Stepwise substitutions in a minibinder against a putative bacterial zinc protease

The target was a putative ATP-dependent zinc protease domain-containing protein from bacteria.

Target sequence: MKKKKKETIGRLEIVDLPKWDIKEIEAKIDTGAYSSSLHCHNIKEYEKNGAKWVKFNLLDPEHPSYNERLFSLPVSDIREVKSSNGQTELRVFVKTKIIFFNKEHDIELSLTNRSEMKYPILVGRKFLKTKFLVDVSKKYLSNKEEN

Starting minibinder sequence: SLEALYKTFGRAYSAFYNAFLPDEEEEEEREAAIAAGGALGRAYAREDREFDERFLILYREFMRILPEYDAVEERRRREQGEEGGEEQ

A model of the two together, with the target as the first chain:
Amino acid sequence: MKKKKKETIGRLEIVDLPKWDIKEIEAKIDTGAYSSSLHCHNIKEYEKNGAKWVKFNLLDPEHPSYNERLFSLPVSDIREVKSSNGQTELRVFVKTKIIFFNKEHDIELSLTNRSEMKYPILVGRKFLKTKFLVDVSKKYLSNKEEN
Amino acid sequence: SLEALYKTFGRAYSAFYNAFLPDEEEEEEREAAIAAGGALGRAYAREDREFDERFLILYREFMRILPEYDAVEERRRREQGEEGGEEQ
């Protein structure tokens, strides 16, 4: 049928995570990373009914109630991730939904407890490459409102 | 100016990155071939690794500049938005 035109997003965007009832959270659009990441703490794997699960808290120092929520999700995958500094580590992945331009998209997020992460979410090339064009010279393109 | 240099470089980097993105059908076809494990899938996997290696070099150069630009942008915003005491 028709080829869908890709929207353009900037190096930073405001997104929602609707399955987790999180709105207006900042995401870095990280074309240097293949996998997407979520800044978490208290990451603990466990088994439930013979399947792998993971518990964690989201880290957002500007929203204390946000930091208090305990999430528990099935593990989507466990695999090595190479960071931009060249080091590899084994990470747990989970799946959820993310909203850009008022549309839901599936996303897989690695869980990491890196205190140097400035943004709660890093969105990598695996997610971006079929969905969006990126203009790193701009910011906040997906959340324009006409007021 | 550093701002003009950063924006020019950022647009050039973005144009390069965007020029090689697959569409949805191409990506699905590539992923299916990789999952099937045949010669075509192995070739696609090699291409992906080679692209990532070369692209990472360009990304690292861009990331060397970005913190300096963000610091200048942040200072300018602070001077214009909150106090407004300095010429700009």
């Amino acid at each position: 049928m028709k080829k869908k035109k890709k929207e353009t997003i900037g190096r930073l965007e405001i997104v929602d995570l609707p399955k987790w009832d999180i709105k207006e959270i900042e995401a870095k659009i990280d074309t240097g990373a293949y996998s997407s990441s979520l800044h978490c703490h208290n990451i603990k794997e466990y088994e439930k009914n013979g399947a792998k699960w993971v518990k964690f808290n989201l880290l957002d120092p500007e929203h204390p109630s946000y930091n208090e929520r305990l999430f528990s999700l099935p593990v989507s995958d466990i695999r090595e991730v190479k960071s931009s500094n060249g080091q590899t580590e084994l990470r747990v992945f989970v799946k959820t939904k993310i909203i850009f331009f008022n549309k839901e998209h599936d996303i897989e997020l690695s869980l990491t407890n890196r205190s140097e992460m400035k943004y709660p979410i890093l969105v990598g090339r695996k997610f971006l490459k079929t969905k969006f064009l990126v203009d790193v010279s701009k910011k906040y393109l997906s959340n324009k409102e006409e007021n | 100016s550093l701002e003009a240099l950063y924006k020019t470089f950022g647009r050039a980097y973005s144009a390069f990155y965007n020029a090689f993105l697959p569409d949805e059908e191409e990506e699905e076809e590539r992923e299916a071939a990789i999952a099937a494990g045949g010669a075509l899938g192995r070739a696609y996997a090699r291409e992906d690794r080679e692209f990532d290696e070369r692209f990472l070099i360009l990304y690292r150069e861009f990331m060397r500049i970005l913190p300096e630009y963000d610091a200048v942008e942040e200072r300018r915003r602070r001077e214009q938005g909150e106090e407004g005491g300095e010429e700009q």

All structures and outcomes here are model predictions, and none was tested experimentally.

Step 1 made the substitutions Y6F/P22L in the starting binder, the first incumbent. Tyr6 in helix 1 had rested against target Arg11, and the backbone of loop residue Pro22 had hydrogen-bonded to target Lys6. The model expected binding to fall, and the pair was dropped. The variant could not be placed reliably, so no contacts explained the loss.

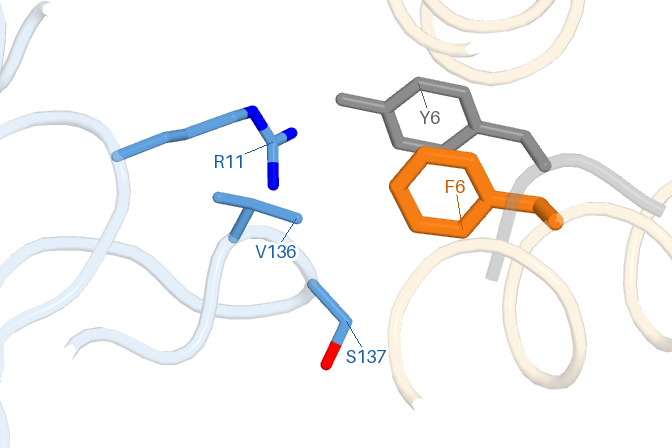
Y6F, with the old side chain in gray, the new one in orange, and target Arg11, Val136 and Ser137 in blue. Here and below, any dashes link polar atoms that lie close in one sampled model; some don't hold up in repeat predictions, and the text doesn't count them.

Step 2 tried N18Y/E73D. Asn18 in helix 1 had touched target Leu133 and hydrogen-bonded to the backbone of target Val134, while Glu73 in helix 3 had formed salt bridges with target Arg11 and Lys139. Binding was predicted to be far weaker than the incumbent's. No dependable complex emerged, perhaps because tyrosine was too long to reproduce the amide's backbone bond.

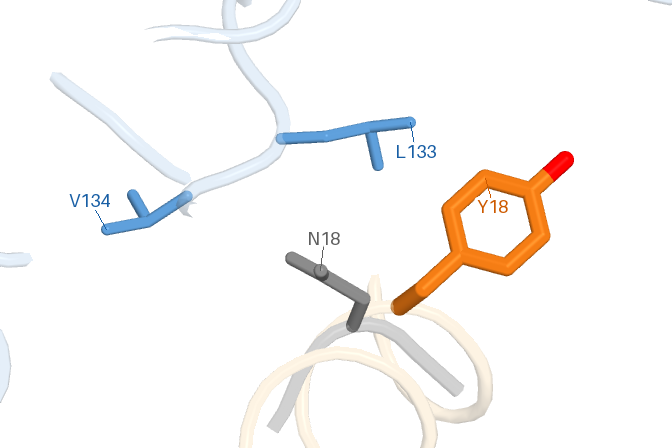
N18Y beside target Leu133 and Val134.

Step 3 tested Y59H/E73Q in helix 3. Tyr59 had hydrogen-bonded to target Asp30 and lain against target Thr31 and Gly32; Glu73 had paired with target Arg11 and Lys139. Set against the incumbent, the variant was about equal in predicted binding and was not kept. His59 touched only target Gly32, Gln73 had no stable partner, and binder Arg77 no longer sat near target Lys139. Relief of that repulsion may have offset the lost bonds.

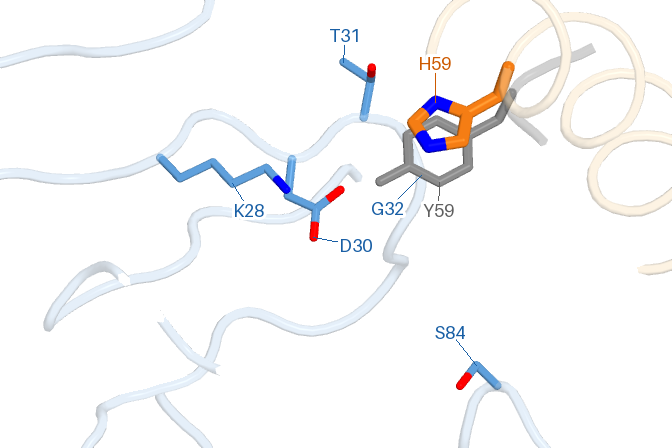
Y59H with target Lys28, Asp30, Thr31 and Gly32.

Step 4 introduced L21N/E68R. Loop residue Leu21 had leaned on target Lys129, whereas Glu68 in helix 3 had no lasting contact. The model expected binding to hold, and the incumbent stayed. Asn21 hydrogen-bonded to target Lys6 and the Phe132 backbone and touched target Leu133. Arg68 stayed free, and binder Arg77 was again clear of target Lys139. The new bonds may only have repaid the cost of stripping water from polar groups.

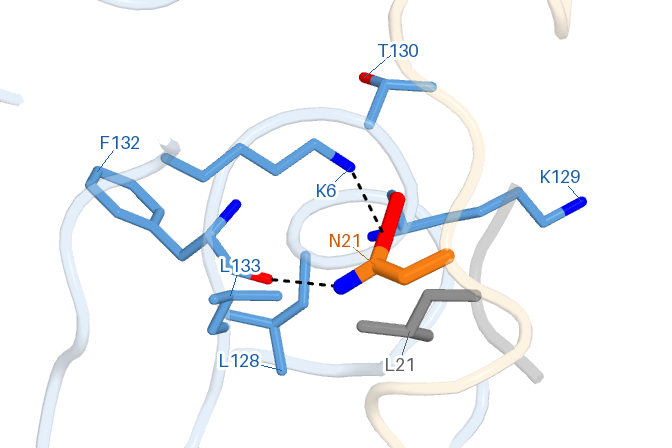
L21N among target Lys6, Lys129, Phe132 and Leu133.

Step 5 made Y13S/N18I in helix 1. Tyr13 had hydrogen-bonded to target Thr31 and covered target Val136; Asn18 had bonded to the target's Val134 backbone. Predicted binding was much weaker than the incumbent's, with no trustworthy placement. Serine probably lacked the ring's reach, and isoleucine's side chain cannot hydrogen-bond, so either could have been responsible.

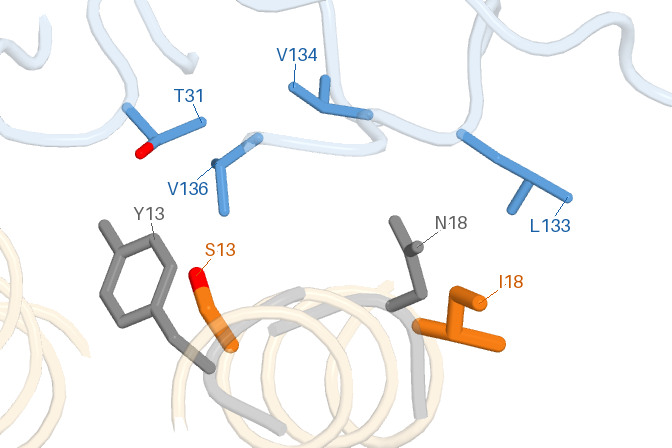
Y13S/N18I with target Thr31, Leu133, Val134 and Val136.

Step 6 tried L21S/Y59G. Leu21 had contacted target Lys129, and Tyr59 the target's loop from Asp30 to Gly32. Compared with the incumbent, the variant was inferior in modelled binding. Its position was uncertain, but both substitutions removed packing surface, and glycine may also have loosened helix 3.

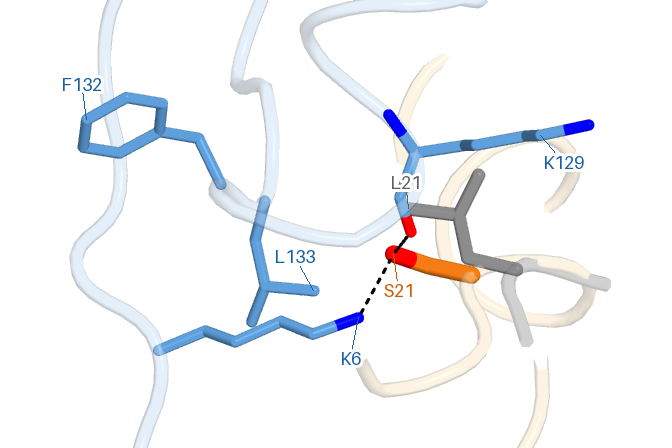
L21S near target Lys6, Lys129, Phe132 and Leu133.

Step 7 tested G10E/E73A. Gly10 in helix 1 had just grazed target Val136, and Glu73 had bridged target Arg11 and Lys139. The model expected binding to fall sharply and found no convincing arrangement. Since step 3 had tolerated losing those salt bridges, the likelier cause was a glutamate crowded into the space where helix 1 approached the target.

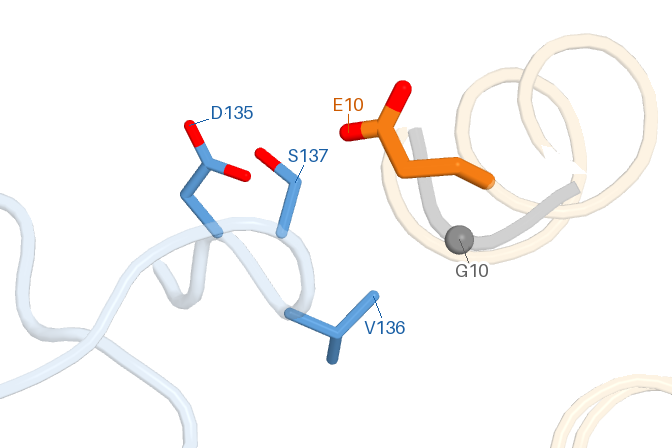
G10E beside target Asp135, Val136 and Ser137.

Step 8 introduced S14L/R77W. Ser14 in helix 1 had hydrogen-bonded to the target backbone at Val134 and Val136, while Arg77 in helix 3 had sat near the like charge of target Lys139. Expected binding was far weaker than the incumbent's. No reliable structure resulted. Leucine plausibly put bulk where a small hydroxyl had fitted, although the tryptophan could not be ruled out.

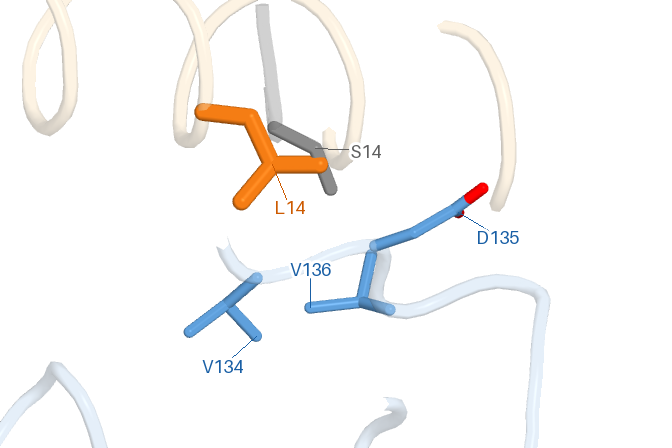
S14L with target Val134, Asp135 and Val136.

Step 9 made Y6I/P22F. Tyr6 had lain against target Arg11, and the Pro22 backbone had bonded to target Lys6. Against the incumbent, computed binding was inferior. The complex was too uncertain to show which substitution mattered or why.

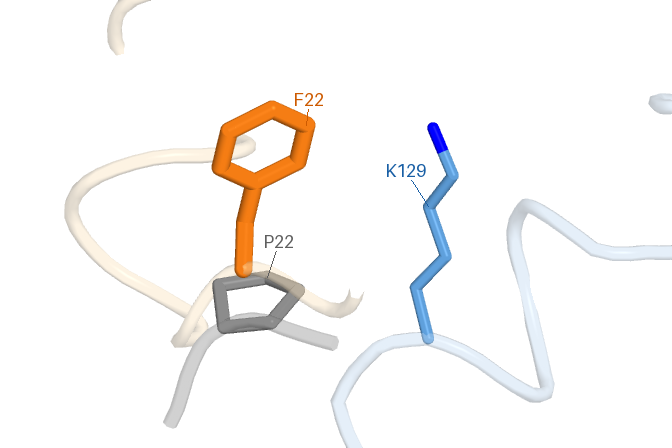
P22F near target Lys129.

Step 10 tried Y17Q/P22Y. Tyr17 in helix 1 had nestled among target Thr31, Arg125 and Val134, and Pro22 had accepted a backbone hydrogen bond from target Lys6. The model expected a steep fall in binding and did not settle on a placement. Glutamine probably could not fill the ring's space, though the loop change may have contributed.

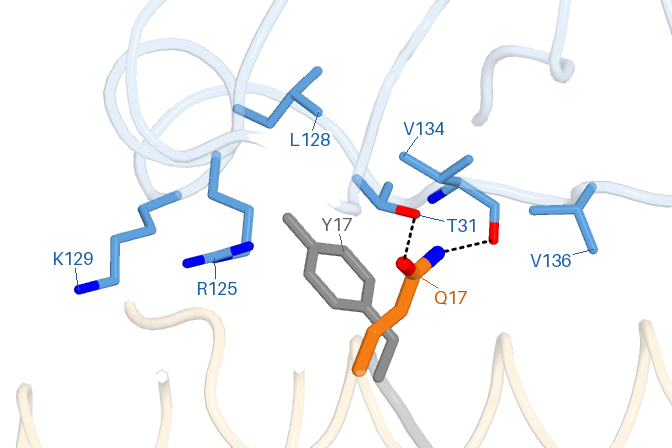
Y17Q among target Thr31, Arg125, Leu128 and Val134.

Step 11 tested N18E/Y69Q. Asn18 had engaged target Leu133 and Val134, while Tyr69 in helix 3 had only brushed target Arg11. Binding was predicted to be much weaker than the incumbent's, and the interface was unresolved. Glutamate, longer than asparagine and lacking its hydrogen-bond donor, seemed a poor partner for the target backbone.

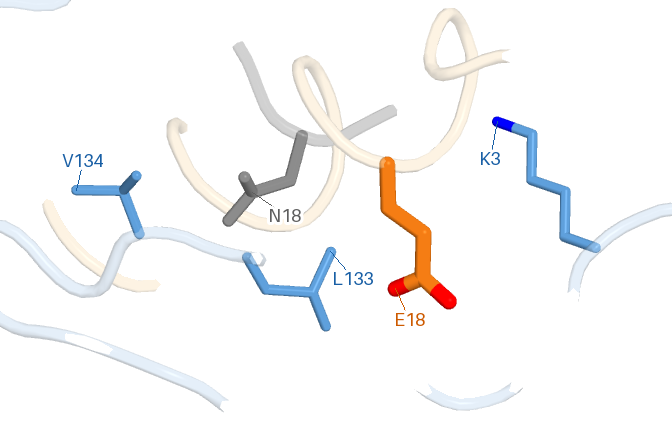
N18E with target Lys3, Leu133 and Val134.

Step 12 introduced Y17W/P22D. Tyr17 had contacted target Thr31, Arg125 and Val134, and Pro22 target Lys6. Set beside the incumbent, the variant had poorer predicted binding and no well-defined position. The loss was smaller than in step 10, hinting that a bulkier ring replaced tyrosine better than glutamine did, but position 22 also differed.

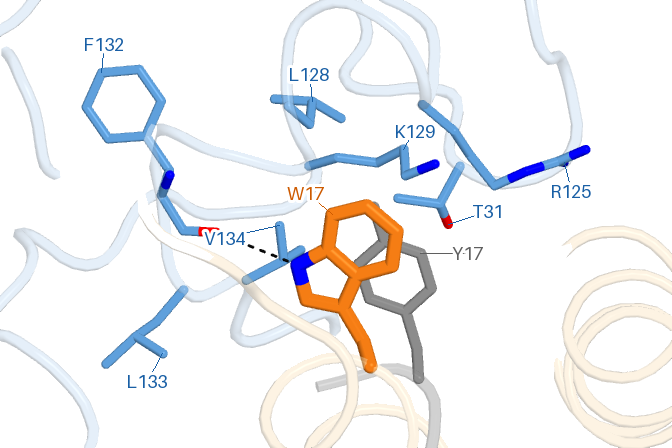
Y17W among target Thr31, Arg125, Leu128 and Val134.

Step 13 made N18H/L56I. Asn18 had bonded to the target's Val134 backbone, whereas Leu56 in helix 3 had no persistent contact. The model expected binding to drop heavily and gave no credible complex. Four different replacements of Asn18 had now accompanied large losses, suggesting that both its size and its amide mattered, although none was tested alone.

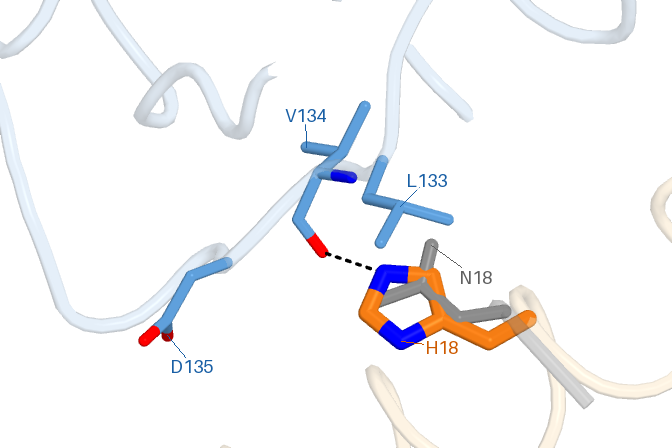
N18H beside target Leu133, Val134 and Asp135.

Step 14 tried F62I/L66I in helix 3. Phe62 had rested on target Val136, and Leu66 on target Arg11. Expected binding was on par with that of the incumbent, which stayed. Ile62 only skimmed target Val136, but Ile66 reached both target residues, while binder Glu73 lost its salt bridges. The hydrophobic packing seemed to have been redistributed at little cost.

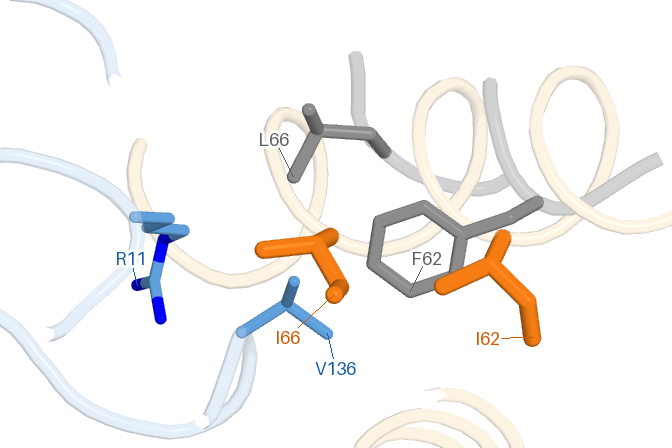
F62I/L66I with target Arg11 and Val136.

Step 15 tested Y59H/R77M. Tyr59 had contacted target Asp30, Thr31 and Gly32, and Arg77 had lain close to target Lys139. In predicted binding the variant was indistinguishable from the incumbent, and it was set aside. His59 retained only target Gly32, Met77 made no stable contact, and binder Glu73 lost its bridge to target Lys139. As in step 3, these interactions either balanced or counted for little.

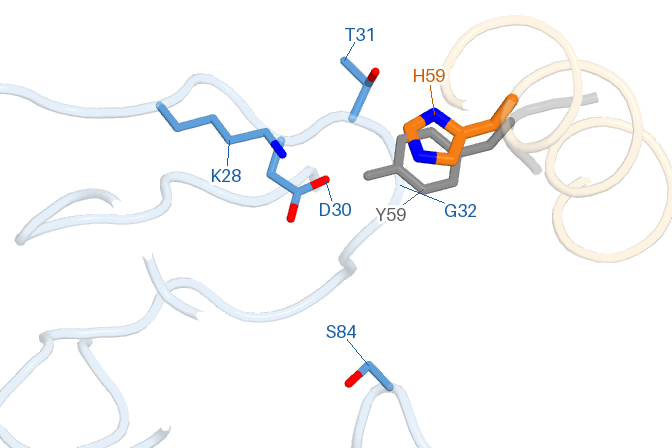
Y59H near target Lys28, Asp30, Thr31 and Gly32.

Step 16 introduced Y17Q/M63W. Tyr17 had sat among target Thr31, Arg125 and Val134, and Met63 in helix 3 had scarcely reached target Lys28. The model expected binding to fall a long way and left the binder's position in doubt. A second large loss with Gln17, alongside a different substitution, pointed to the missing ring.

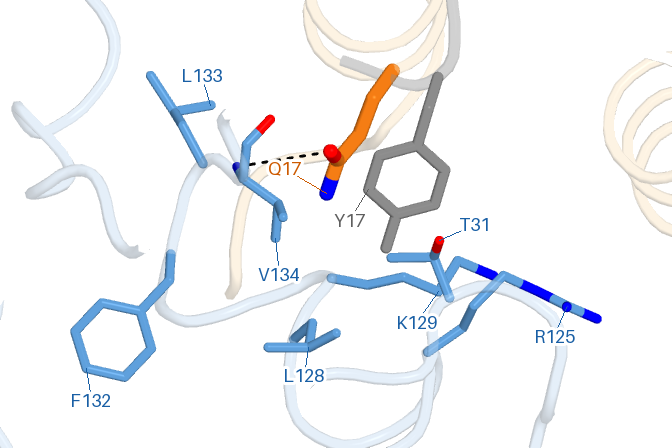
Y17Q with target Thr31, Arg125, Phe132 and Val134.

Step 17 made Y6F/V72E. Tyr6 had leaned on target Arg11, and Val72 in helix 3 had no regular target partner. Binding was predicted to be stronger than the incumbent's, and the variant took its place. Phe6 lay against both Arg11 and Ser137 of the target, Glu72 made no lasting contact, and binder Glu73 lost its bridge to target Arg11. The ring may have seated better without its hydroxyl, or the added negative charge may have suited this basic part of the target.

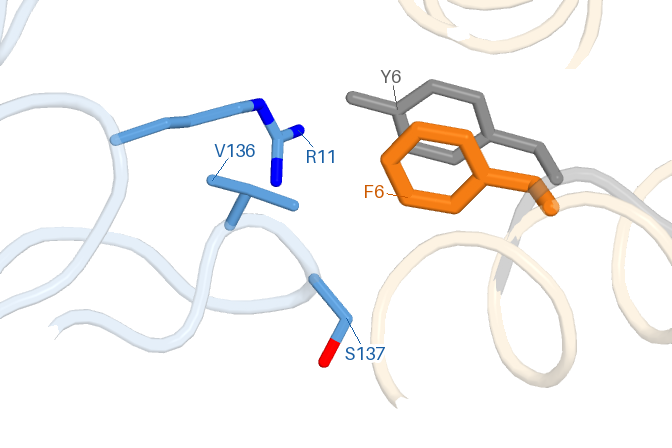
Y6F beside target Arg11, Val136 and Ser137.

Step 18 added P22L/F55N to the new incumbent. There, Pro22 had bonded through its backbone to target Lys6 and touched target Lys129, while Phe55 in helix 3 had rested on target Thr31. The model expected binding to rise greatly, and both substitutions were carried forward. Asn55 hydrogen-bonded to the backbone of target Thr31, and Leu22 only grazed target Lys6, Lys129 and Thr130. Elsewhere in the binder, Glu31 gained a salt bridge to target Lys129, Tyr59 a hydrogen bond to target Lys28, and Phe62 contact with target Arg11, while Glu73 parted from target Lys139.

The new backbone bond and a freer loop may together have let the binder settle more closely. Y6F and P22L, unfavorable as a pair in step 1, were now both present, so their effect may have depended on the surrounding sequence.

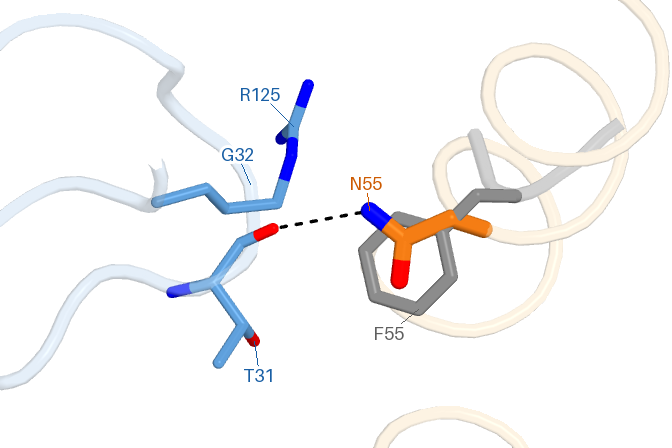
F55N with target Thr31, Gly32 and Arg125.

Step 19 tried R54M/E61R. Neither Arg54 nor Glu61, both in helix 3, had touched the target consistently. Set against the incumbent, the variant showed about the same computed binding and was not adopted. Binder Glu73 regained its bridge to target Lys139, but neither new residue engaged the target, which probably explained the lack of effect.

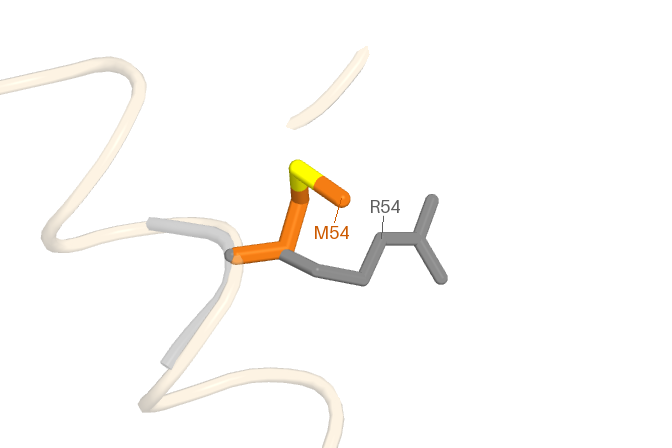
R54M, with no target residue close enough to be drawn.

The best design came from step 18 and carried Y6F/P22L/F55N/V72E. Its predicted binding was far better than the starting design's, and its interface was modelled with confidence.

Final sequence: SLEALFKTFGRAYSAFYNAFLLDEEEEEEREAAIAAGGALGRAYAREDREFDERNLILYREFMRILPEYDAEEERRRREQGEEGGEEQ

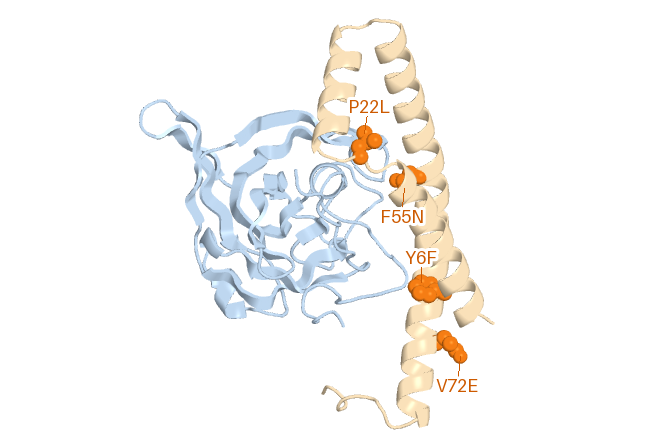
The whole final complex, with the target in pale blue, the binder in pale orange and the side chains that differ from the start as orange spheres.

Overall, the predictions favored a binder whose helix 1 lay closely along target residues Leu133 to Ser137. Small polar side chains, Ser14 and Asn18, bonded to the target backbone, and Gly10 appeared to leave room for that approach. Aromatic rings surrounded them: Phe6 on target Arg11 and Ser137, Tyr13 on target Thr31 and Val136, and Tyr17 among target Thr31, Arg125 and Val134.

On helix 3, the favored design offered hydrogen-bonding side chains, Asn55 and Tyr59, to the target's Lys28 to Gly32 segment, and hydrophobic ones at 62 and 66 to the patch formed by target Arg11 and Val136. Binder Leu21 covered target Lys129 and Leu133. Acidic residues met the target's positive charges: Glu27 and Glu31 of helix 2 paired with target Lys129, Asp52 with target Arg125, and Asp70 with target Arg11, although none of these four was varied.

The predictions tolerated Asn21, His59 and isoleucines at 62 and 66, and did not require Glu73's salt bridges. They disfavored variants that put glutamate at 10 or leucine at 14, replaced Tyr13, Tyr17 or Asn18, or trimmed 21 and 59 together. Because substitutions always came in pairs, these preferences remained inferences, best supported for keeping Tyr17 and Asn18.